# A nanobody against an AsnC/Lrp ligand-binding domain protein

Here is our target, a transcription regulator AsnC/Lrp ligand binding domain-containing protein: MVKSCILVNCKLLKTKKVVDLAKKQPGVKQVFPVHGRWDIAISTDDLDLKSIAEIGMTIYKAEGVEIVETLVGYPEG

And here is our starting nanobody: QVQLVESGGALVQPGGSLRLSCAASGFTVRDNALRWYRQAPGKEREWVAYIFLDPDNTSYEDSVKGRFTISRDDARNTVYLQMNSLKPEDTAVYYCAKIYVNPYRMRADSWGQGTQVTVSS

Predicted complex (target, then binder):
């Protein structure tokens, strides 16, 4: 089980719809729009890698989504 | 070398139909995700249809649902966009794109040159 951060670029007019979709995904902790090179940042609970990947793929299929990039956490020693 | 070549764009009347083709080389359409995008003059490029690995795994922009159908022919290494009930708002250059899919990174990474669709009343 690992934490993750999922970063999304999407069309401006679709941001709310994508945020709403992301909030419904099992294991999603927080979803918020951001300023910068990304449009939405998503944090997850501790999940297995398959569950994390499924969230990212579901979001990528949403209307207006252009890029999904998932940062998978690793434990500190 | 990855290449995507779109064809089939034409001038049609409202209510008409067109089928666009995207011939792929340098990769197999069966093993990849592909999207159709369109760009109207003065507007941002937007995706309209998506096919992801499994030919039944498709998705559409709301404005084209029920009118457009994406499909593929693995033997011809070609993806199609069947466009029915065309409206003036569908006027755009249509692009085919290969989608890079790693479970943790998804984005368009290769584009065709586009084919012009004009729907004129």
């Amino acid at each position: 089980m690992v934490k993750s951060c999922i970063l999304v670029n999407c069309k401006l007019l679709k941001t709310k719809k994508v945020v709403d979709l992301a909030k419904k995904q099992p294991g999603v902790k927080q979803v918020f729009p951001v300023h910068g090179r990304w449009d939405i940042a998503i944090s997850t609970d501790d999940l297995d890698l398959k569950s994390i990947a499924e969230i990212g793929m579901t979001i990528y299929k949403a209307e207006g989504v252009e890029i999904v990039e998932t940062l998978v956490g690793y434990p500190e020693g | 070398q990855v290449q995507l070549v779109e064809s089939g764009g034409a001038l049609v009347q409202p209510g008409g139909s067109l089928r666009l083709s995207c011939a792929a080389s340098g990769f197999t359409v069966r093993d990849n995700a592909l999207r159709w995008y369109r760009q109207a003059p003065g507007k941002e490029r937007e995706w309209v249809a998506y096919i992801f690995l499994d030919p039944d795994n498709t998705s559409y922009e709301d404005s084209v649902k029920g009118r457009f159908t994406i499909s593929r022919d693995d033997a011809r290494n070609t993806v199609y966009l069947q466009m029915n009930s065309l409206k003036p708002e569908d006027t755009a250059v249509y692009y085919c794109a290969k989608i890079y899919v790693n479970p943790y990174r998804m984005r368009a990474d290769s584009w065709g040159q586009g084919t012009q669709v004009t729907v004129s009343s």

The site spans a target helix carrying Leu49 through Lys61, a loop, and a strand from Glu66 to Val72, along with Lys11 and Lys17. Numbering is sequential along each chain and follows no antibody scheme. None of these binders has been made or tested; structures and binding effects alike are predictions.

Each step mutates the parent sequence, the best binder so far, and is compared with it. Mutations carry forward only when I say so.

## Around the target's Tyr60 and Lys61

Swap in tyrosine in place of Arg35 and methionine in place of Arg107, and the nanobody ends up a far weaker predicted binder. In the parent sequence, Arg35 in CDR1 hydrogen-bonds to the backbone of target Tyr60 and Val65 and pairs with Glu66, while Arg107 rests against target Ile67. The variant cannot be placed reliably, and we cannot separate the two mutations.

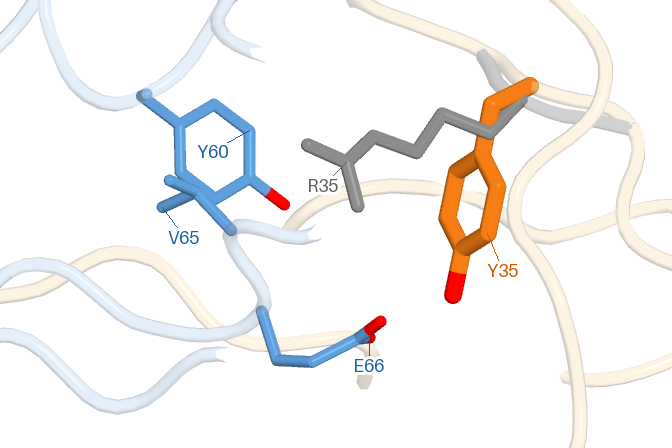
Tyrosine (orange) in place of Arg35 (gray), overlaid on the earlier pose, with target Tyr60, Val65 and Glu66 (blue). Throughout, dashed lines are the polar contacts of just the one model drawn; the text counts only contacts that most of the models share.

Following a mutation to aspartate in place of Asn57, the complex shows improved predicted binding. A hydrogen bond from CDR2 to target Lys61 becomes a salt bridge, so the gain probably comes from adding a complementary charge in nearly the same shape. Asp57 joins the parent sequence.

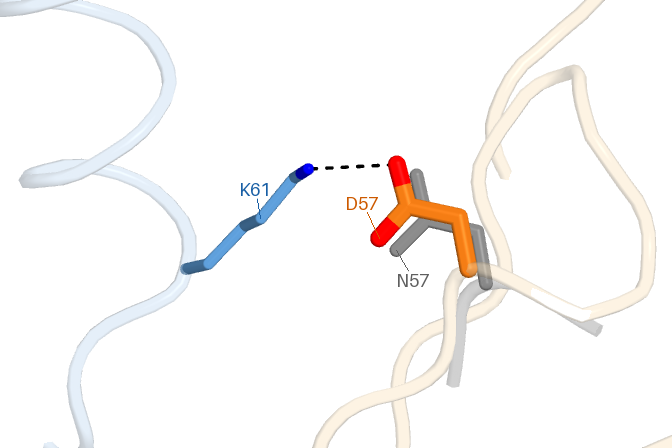
Aspartate in place of Asn57, with target Lys61.

Tyrosine in place of Phe52 leaves the nanobody about an equally good binder in the model. The ring still lies against target Met57 but leaves Lys61, and binder Ser59 loses its hydrogen bond to that lysine's backbone. Apparently these losses cost little.

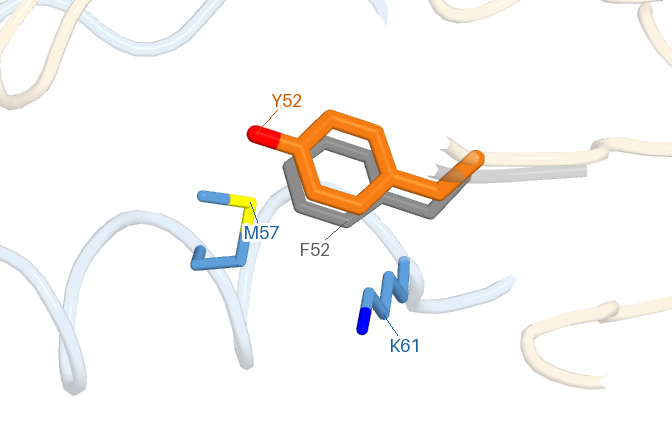
Tyrosine in place of Phe52, with target Met57 and Lys61.

## Along the helix and the strand

Once asparagine is in place of Tyr104, predicted affinity is lower. This CDR3 position keeps its backbone hydrogen bond with target Thr70 but loses the ring's packing against Leu49, Thr70 and Val72. A small polar side chain seems a poor cover for that largely nonpolar patch.

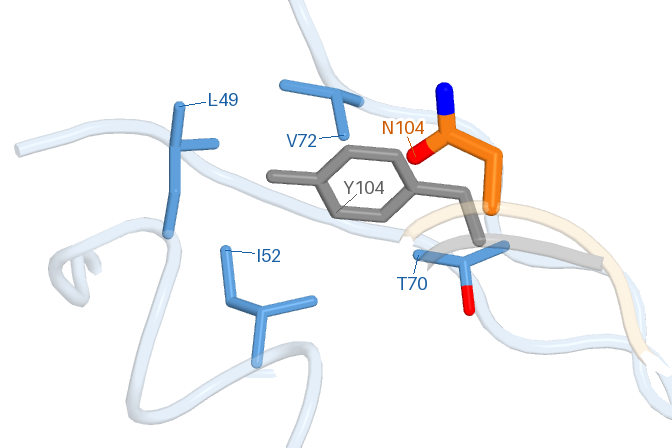
Asparagine in place of Tyr104, with target Leu49, Ile52, Thr70 and Val72.

Swap in phenylalanine in place of Ala33, and computed binding ends up weaker. The alanine has no lasting contact, whereas the ring reaches target Met57. However, binder Trp47 and Ser59 lose hydrogen bonds to the target backbone, and binder Tyr50 comes off target Tyr60. The added bulk may disturb the fit nearby.

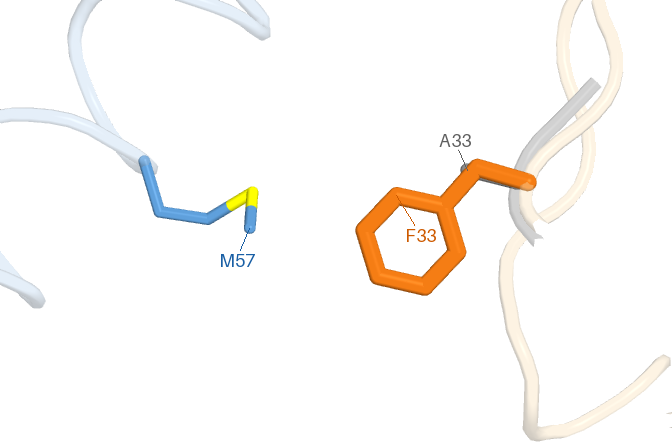
Phenylalanine in place of Ala33, with target Met57.

With valine in place of Ile99, the complex shows essentially unchanged predicted binding. Either branched side chain touches target Tyr60. Binder Tyr37 gains a hydrogen bond to target Glu66 while binder Ser59 loses its own, perhaps an even trade.

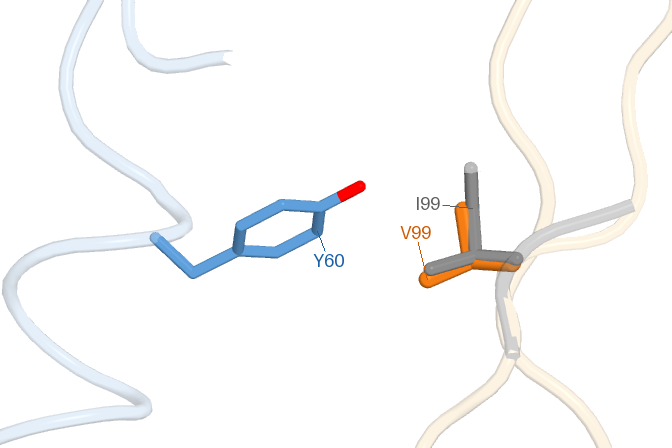
Valine in place of Ile99, with target Tyr60.

Phenylalanine in place of Ile99, together with lysine in place of Arg107, leaves a far weaker predicted binder. The original residues lie against target Tyr60 and Ile67, respectively. A ring might crowd Tyr60, but without a trustworthy structure, either mutation could be responsible.

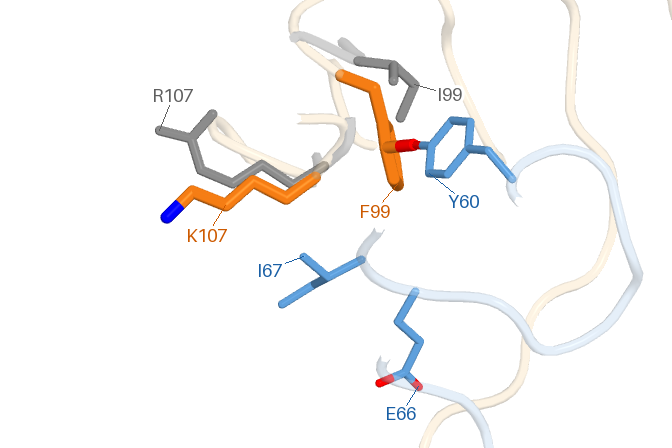
Phenylalanine in place of Ile99 and lysine in place of Arg107, with target Tyr60, Glu66 and Ile67.

Once we have threonine in place of Tyr50 and tyrosine in place of Pro103, expected affinity is lower. The new tyrosine settles against target Ala53, which proline only grazes, but threonine gives up Tyr50's contacts with target Tyr60 and Lys61. Binder Trp47 and Ser59 lose contacts too, and these losses plausibly outweigh the gain.

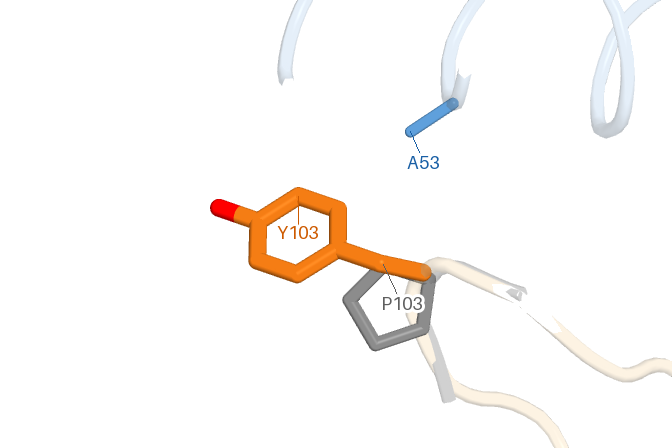
Tyrosine in place of Pro103, with target Ala53.

## The backbone at the end of the helix

Swap in tryptophan in place of Arg35, and the nanobody ends up a far weaker binder in the model, with no dependable placement. This step isolates position 35. A rigid, neutral ring presumably cannot reproduce arginine's hydrogen bonds to the backbone of target Tyr60 and Val65.

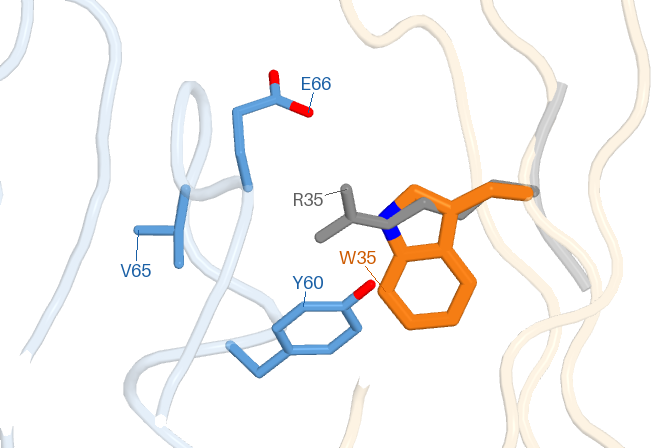
Tryptophan in place of Arg35, overlaid on the earlier pose, with target Tyr60, Val65 and Glu66.

Following mutations to leucine in place of both Arg35 and Ile99, the complex shows severely impaired predicted binding. Both original residues touch target Tyr60, and the variant's position is uncertain. Leucine's side chain cannot donate hydrogen bonds, so I suspect the missing arginine, although Leu99 may contribute.

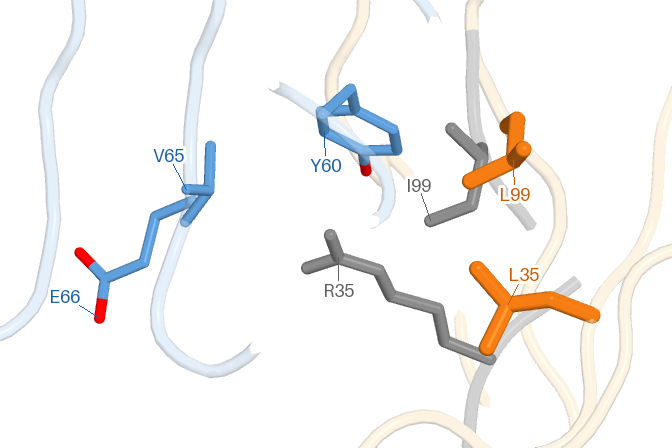
Leucines in place of Arg35 and Ile99, with target Tyr60, Val65 and Glu66.

## The nonpolar patch and the target's Met57

Serine in place of Phe52, with phenylalanine in place of Tyr104, leaves the nanobody a stronger predicted binder. Phe104 keeps the tyrosine's contacts and adds target Ile52 and Ala53, nonpolar company that should suit a ring without a hydroxyl. Meanwhile, Ser52 lets go of target Met57 and Lys61, and binder Arg35 loses its salt bridge to target Glu66. The credit belongs to the pair, and both enter the parent sequence.

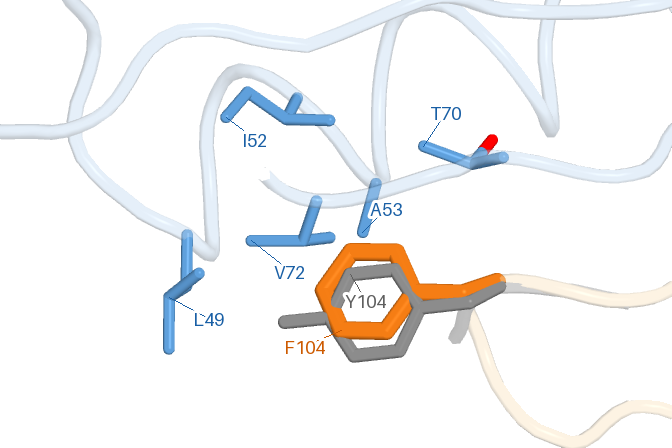
Phenylalanine in place of Tyr104, with target Leu49, Ile52, Ala53, Thr70 and Val72.

Once phenylalanine is in place of Ala33 and tyrosine in place of Phe104, computed affinity is much lower. Phe33 reaches target Met57, while Tyr104 keeps the packing and adds a hydrogen bond to the backbone of target Leu49. These contacts do not explain the drop.

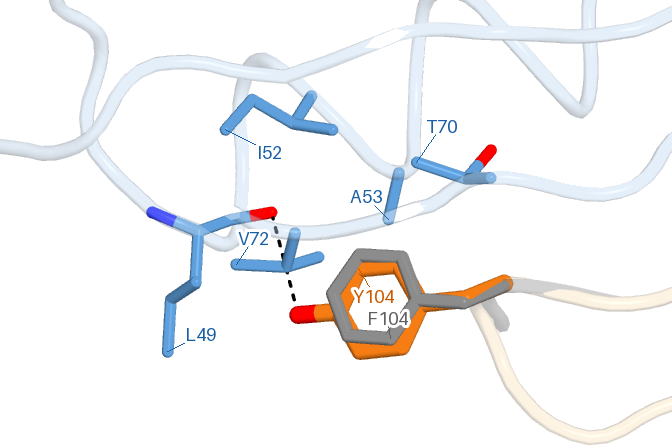
Tyrosine in place of Phe104, with target Leu49, Ile52, Ala53, Thr70 and Val72.

Swap in only phenylalanine in place of Ala33, and predicted binding ends up weaker. The ring again meets target Met57, with no lost contact to explain the cost. The decline is smaller than in the previous step, suggesting that phenylalanine suits position 104 better than tyrosine, at least alongside Phe33.

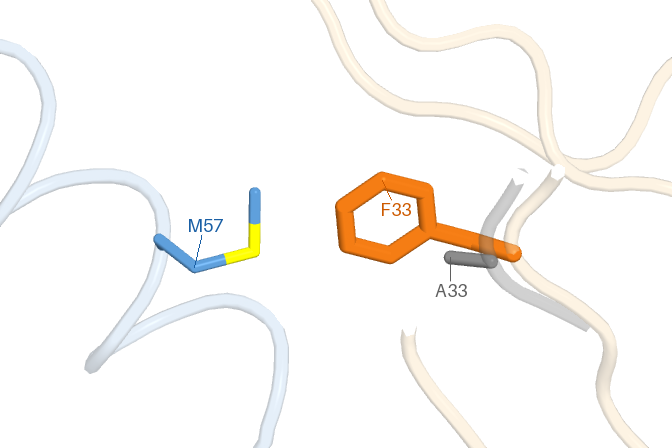
Phenylalanine in place of Ala33, with target Met57.

## The strand's edge and the target's Lys61

With asparagine in place of Pro103 and aspartate in place of Arg105, the complex shows impaired modelled binding. Position 103 still just brushes target Ala53. Arg105 only skims the strand, whereas Asp105 hydrogen-bonds to the backbone of target Thr70 but sits against Glu69. Repulsion between the two acids is a plausible cause.

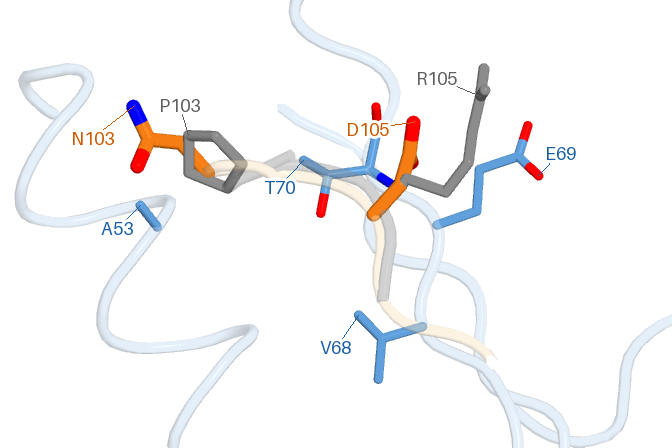
Asparagine in place of Pro103 and aspartate in place of Arg105, with target Ala53, Val68, Glu69 and Thr70.

Arginine in place of Tyr50, with glycine in place of Ser59, leaves a far weaker predicted binder. Arg50 gains a hydrogen bond to the backbone of target Lys61 as position 59 loses one, but the tyrosine's packing against target Tyr60 is gone. Framework Trp47 also loses target Lys61, Ala62 and Val65, suggesting that this whole flank loosens.

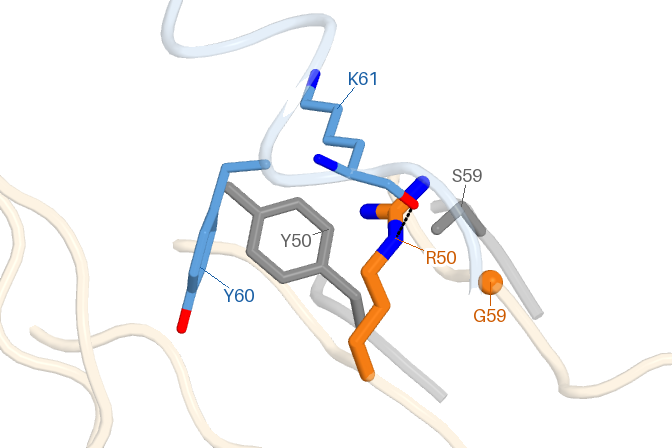
Arginine in place of Tyr50 and glycine in place of Ser59, with target Tyr60 and Lys61.

## Between helix and strand

Once tryptophan is in place of Ser59 and aspartate in place of Met106, predicted affinity is much lower, and no reliable complex emerges. In the parent sequence, Met106 nestles among target Gly56, Met57, Tyr60 and Val68. Burying a charge there is probably costly, though a bulky Trp59 beside target Lys61 could also interfere.

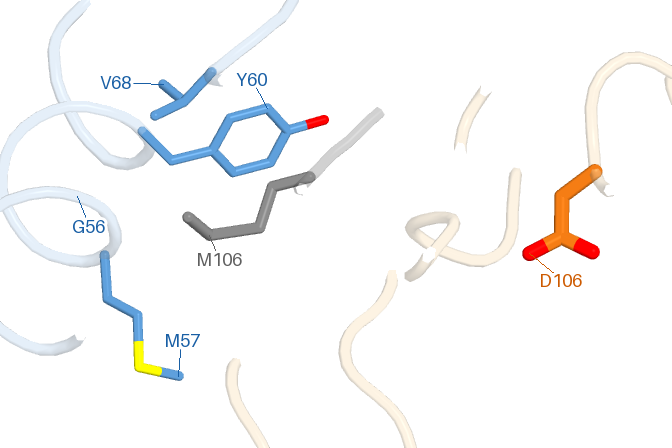
Aspartate in place of Met106, overlaid on the earlier pose, with target Gly56, Met57, Tyr60 and Val68.

Swap in tryptophan in place of both Arg35 and Val101, and modelled binding ends up far weaker. Val101 has no stable target contact to lose, while Arg35 holds target Tyr60 and Val65. The variant finds no convincing position, just as with Trp35 alone, so we learn little about position 101.

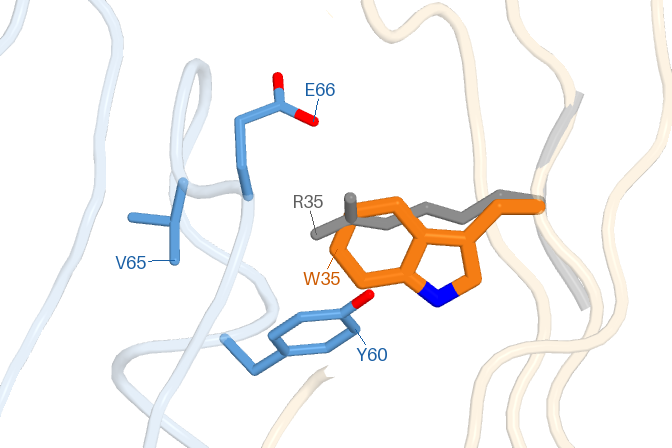
Tryptophan in place of Arg35, overlaid on the earlier pose, with target Tyr60, Val65 and Glu66.

Following mutations to lysine in place of Arg105 and leucine in place of Met106, the complex shows improved predicted binding. Lysine, like arginine, only grazes target Val68 and Glu69. Leucine loses target Gly56 but retains Met57, Tyr60 and Val68, including the backbone hydrogen bond with Val68. Its less flexible side chain may help, though the contacts show no clear reason. Both mutations carry forward.

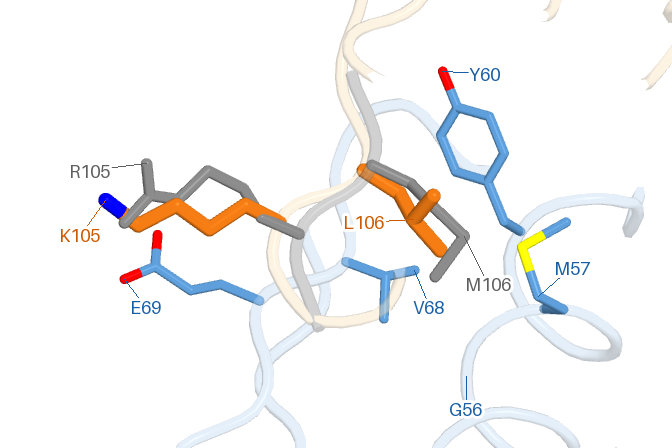
Lysine in place of Arg105 and leucine in place of Met106, with target Gly56, Met57, Tyr60, Val68 and Glu69.

## The whole interface

That brings us to the best design overall: QVQLVESGGALVQPGGSLRLSCAASGFTVRDNALRWYRQAPGKEREWVAYISLDPDDTSYEDSVKGRFTISRDDARNTVYLQMNSLKPEDTAVYYCAKIYVNPFKLRADSWGQGTQVTVSS

It carries Ser52, Asp57, Phe104, Lys105 and Leu106. Its interface is modelled with confidence, and its predicted binding is far better than the starting nanobody's.

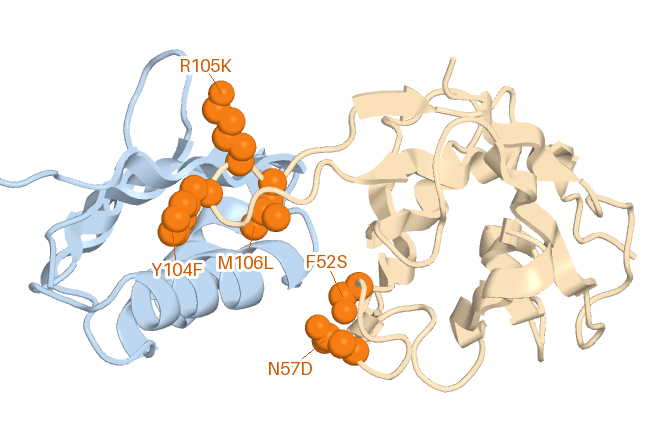
The final complex, with the target pale blue, the binder pale orange and side chains that differ from the start as orange spheres.

So what does this target want? The predictions favor arginine at binder position 35, hydrogen-bonding to the backbone of target Tyr60 and Val65; every variant without it fares far worse. In CDR3 they favor a nonpolar ring at 104 and a hydrophobic side chain such as leucine at 106, packing between helix and strand while their backbones pair with the strand. Aspartate at 57 complements target Lys61. The favored designs also keep binder Trp47, Tyr50 and Ser59 around the helix end and loop, while position 99 accepts isoleucine or valine, and 52 can do without a ring, at least alongside Phe104.

The predictions disfavor a bulky ring at 33 and a small polar residue at 104. Less certainly, because the evidence comes from paired mutations, they also disfavor acids at 105 or 106, a ring at 99, and giving up Tyr50 or Arg107.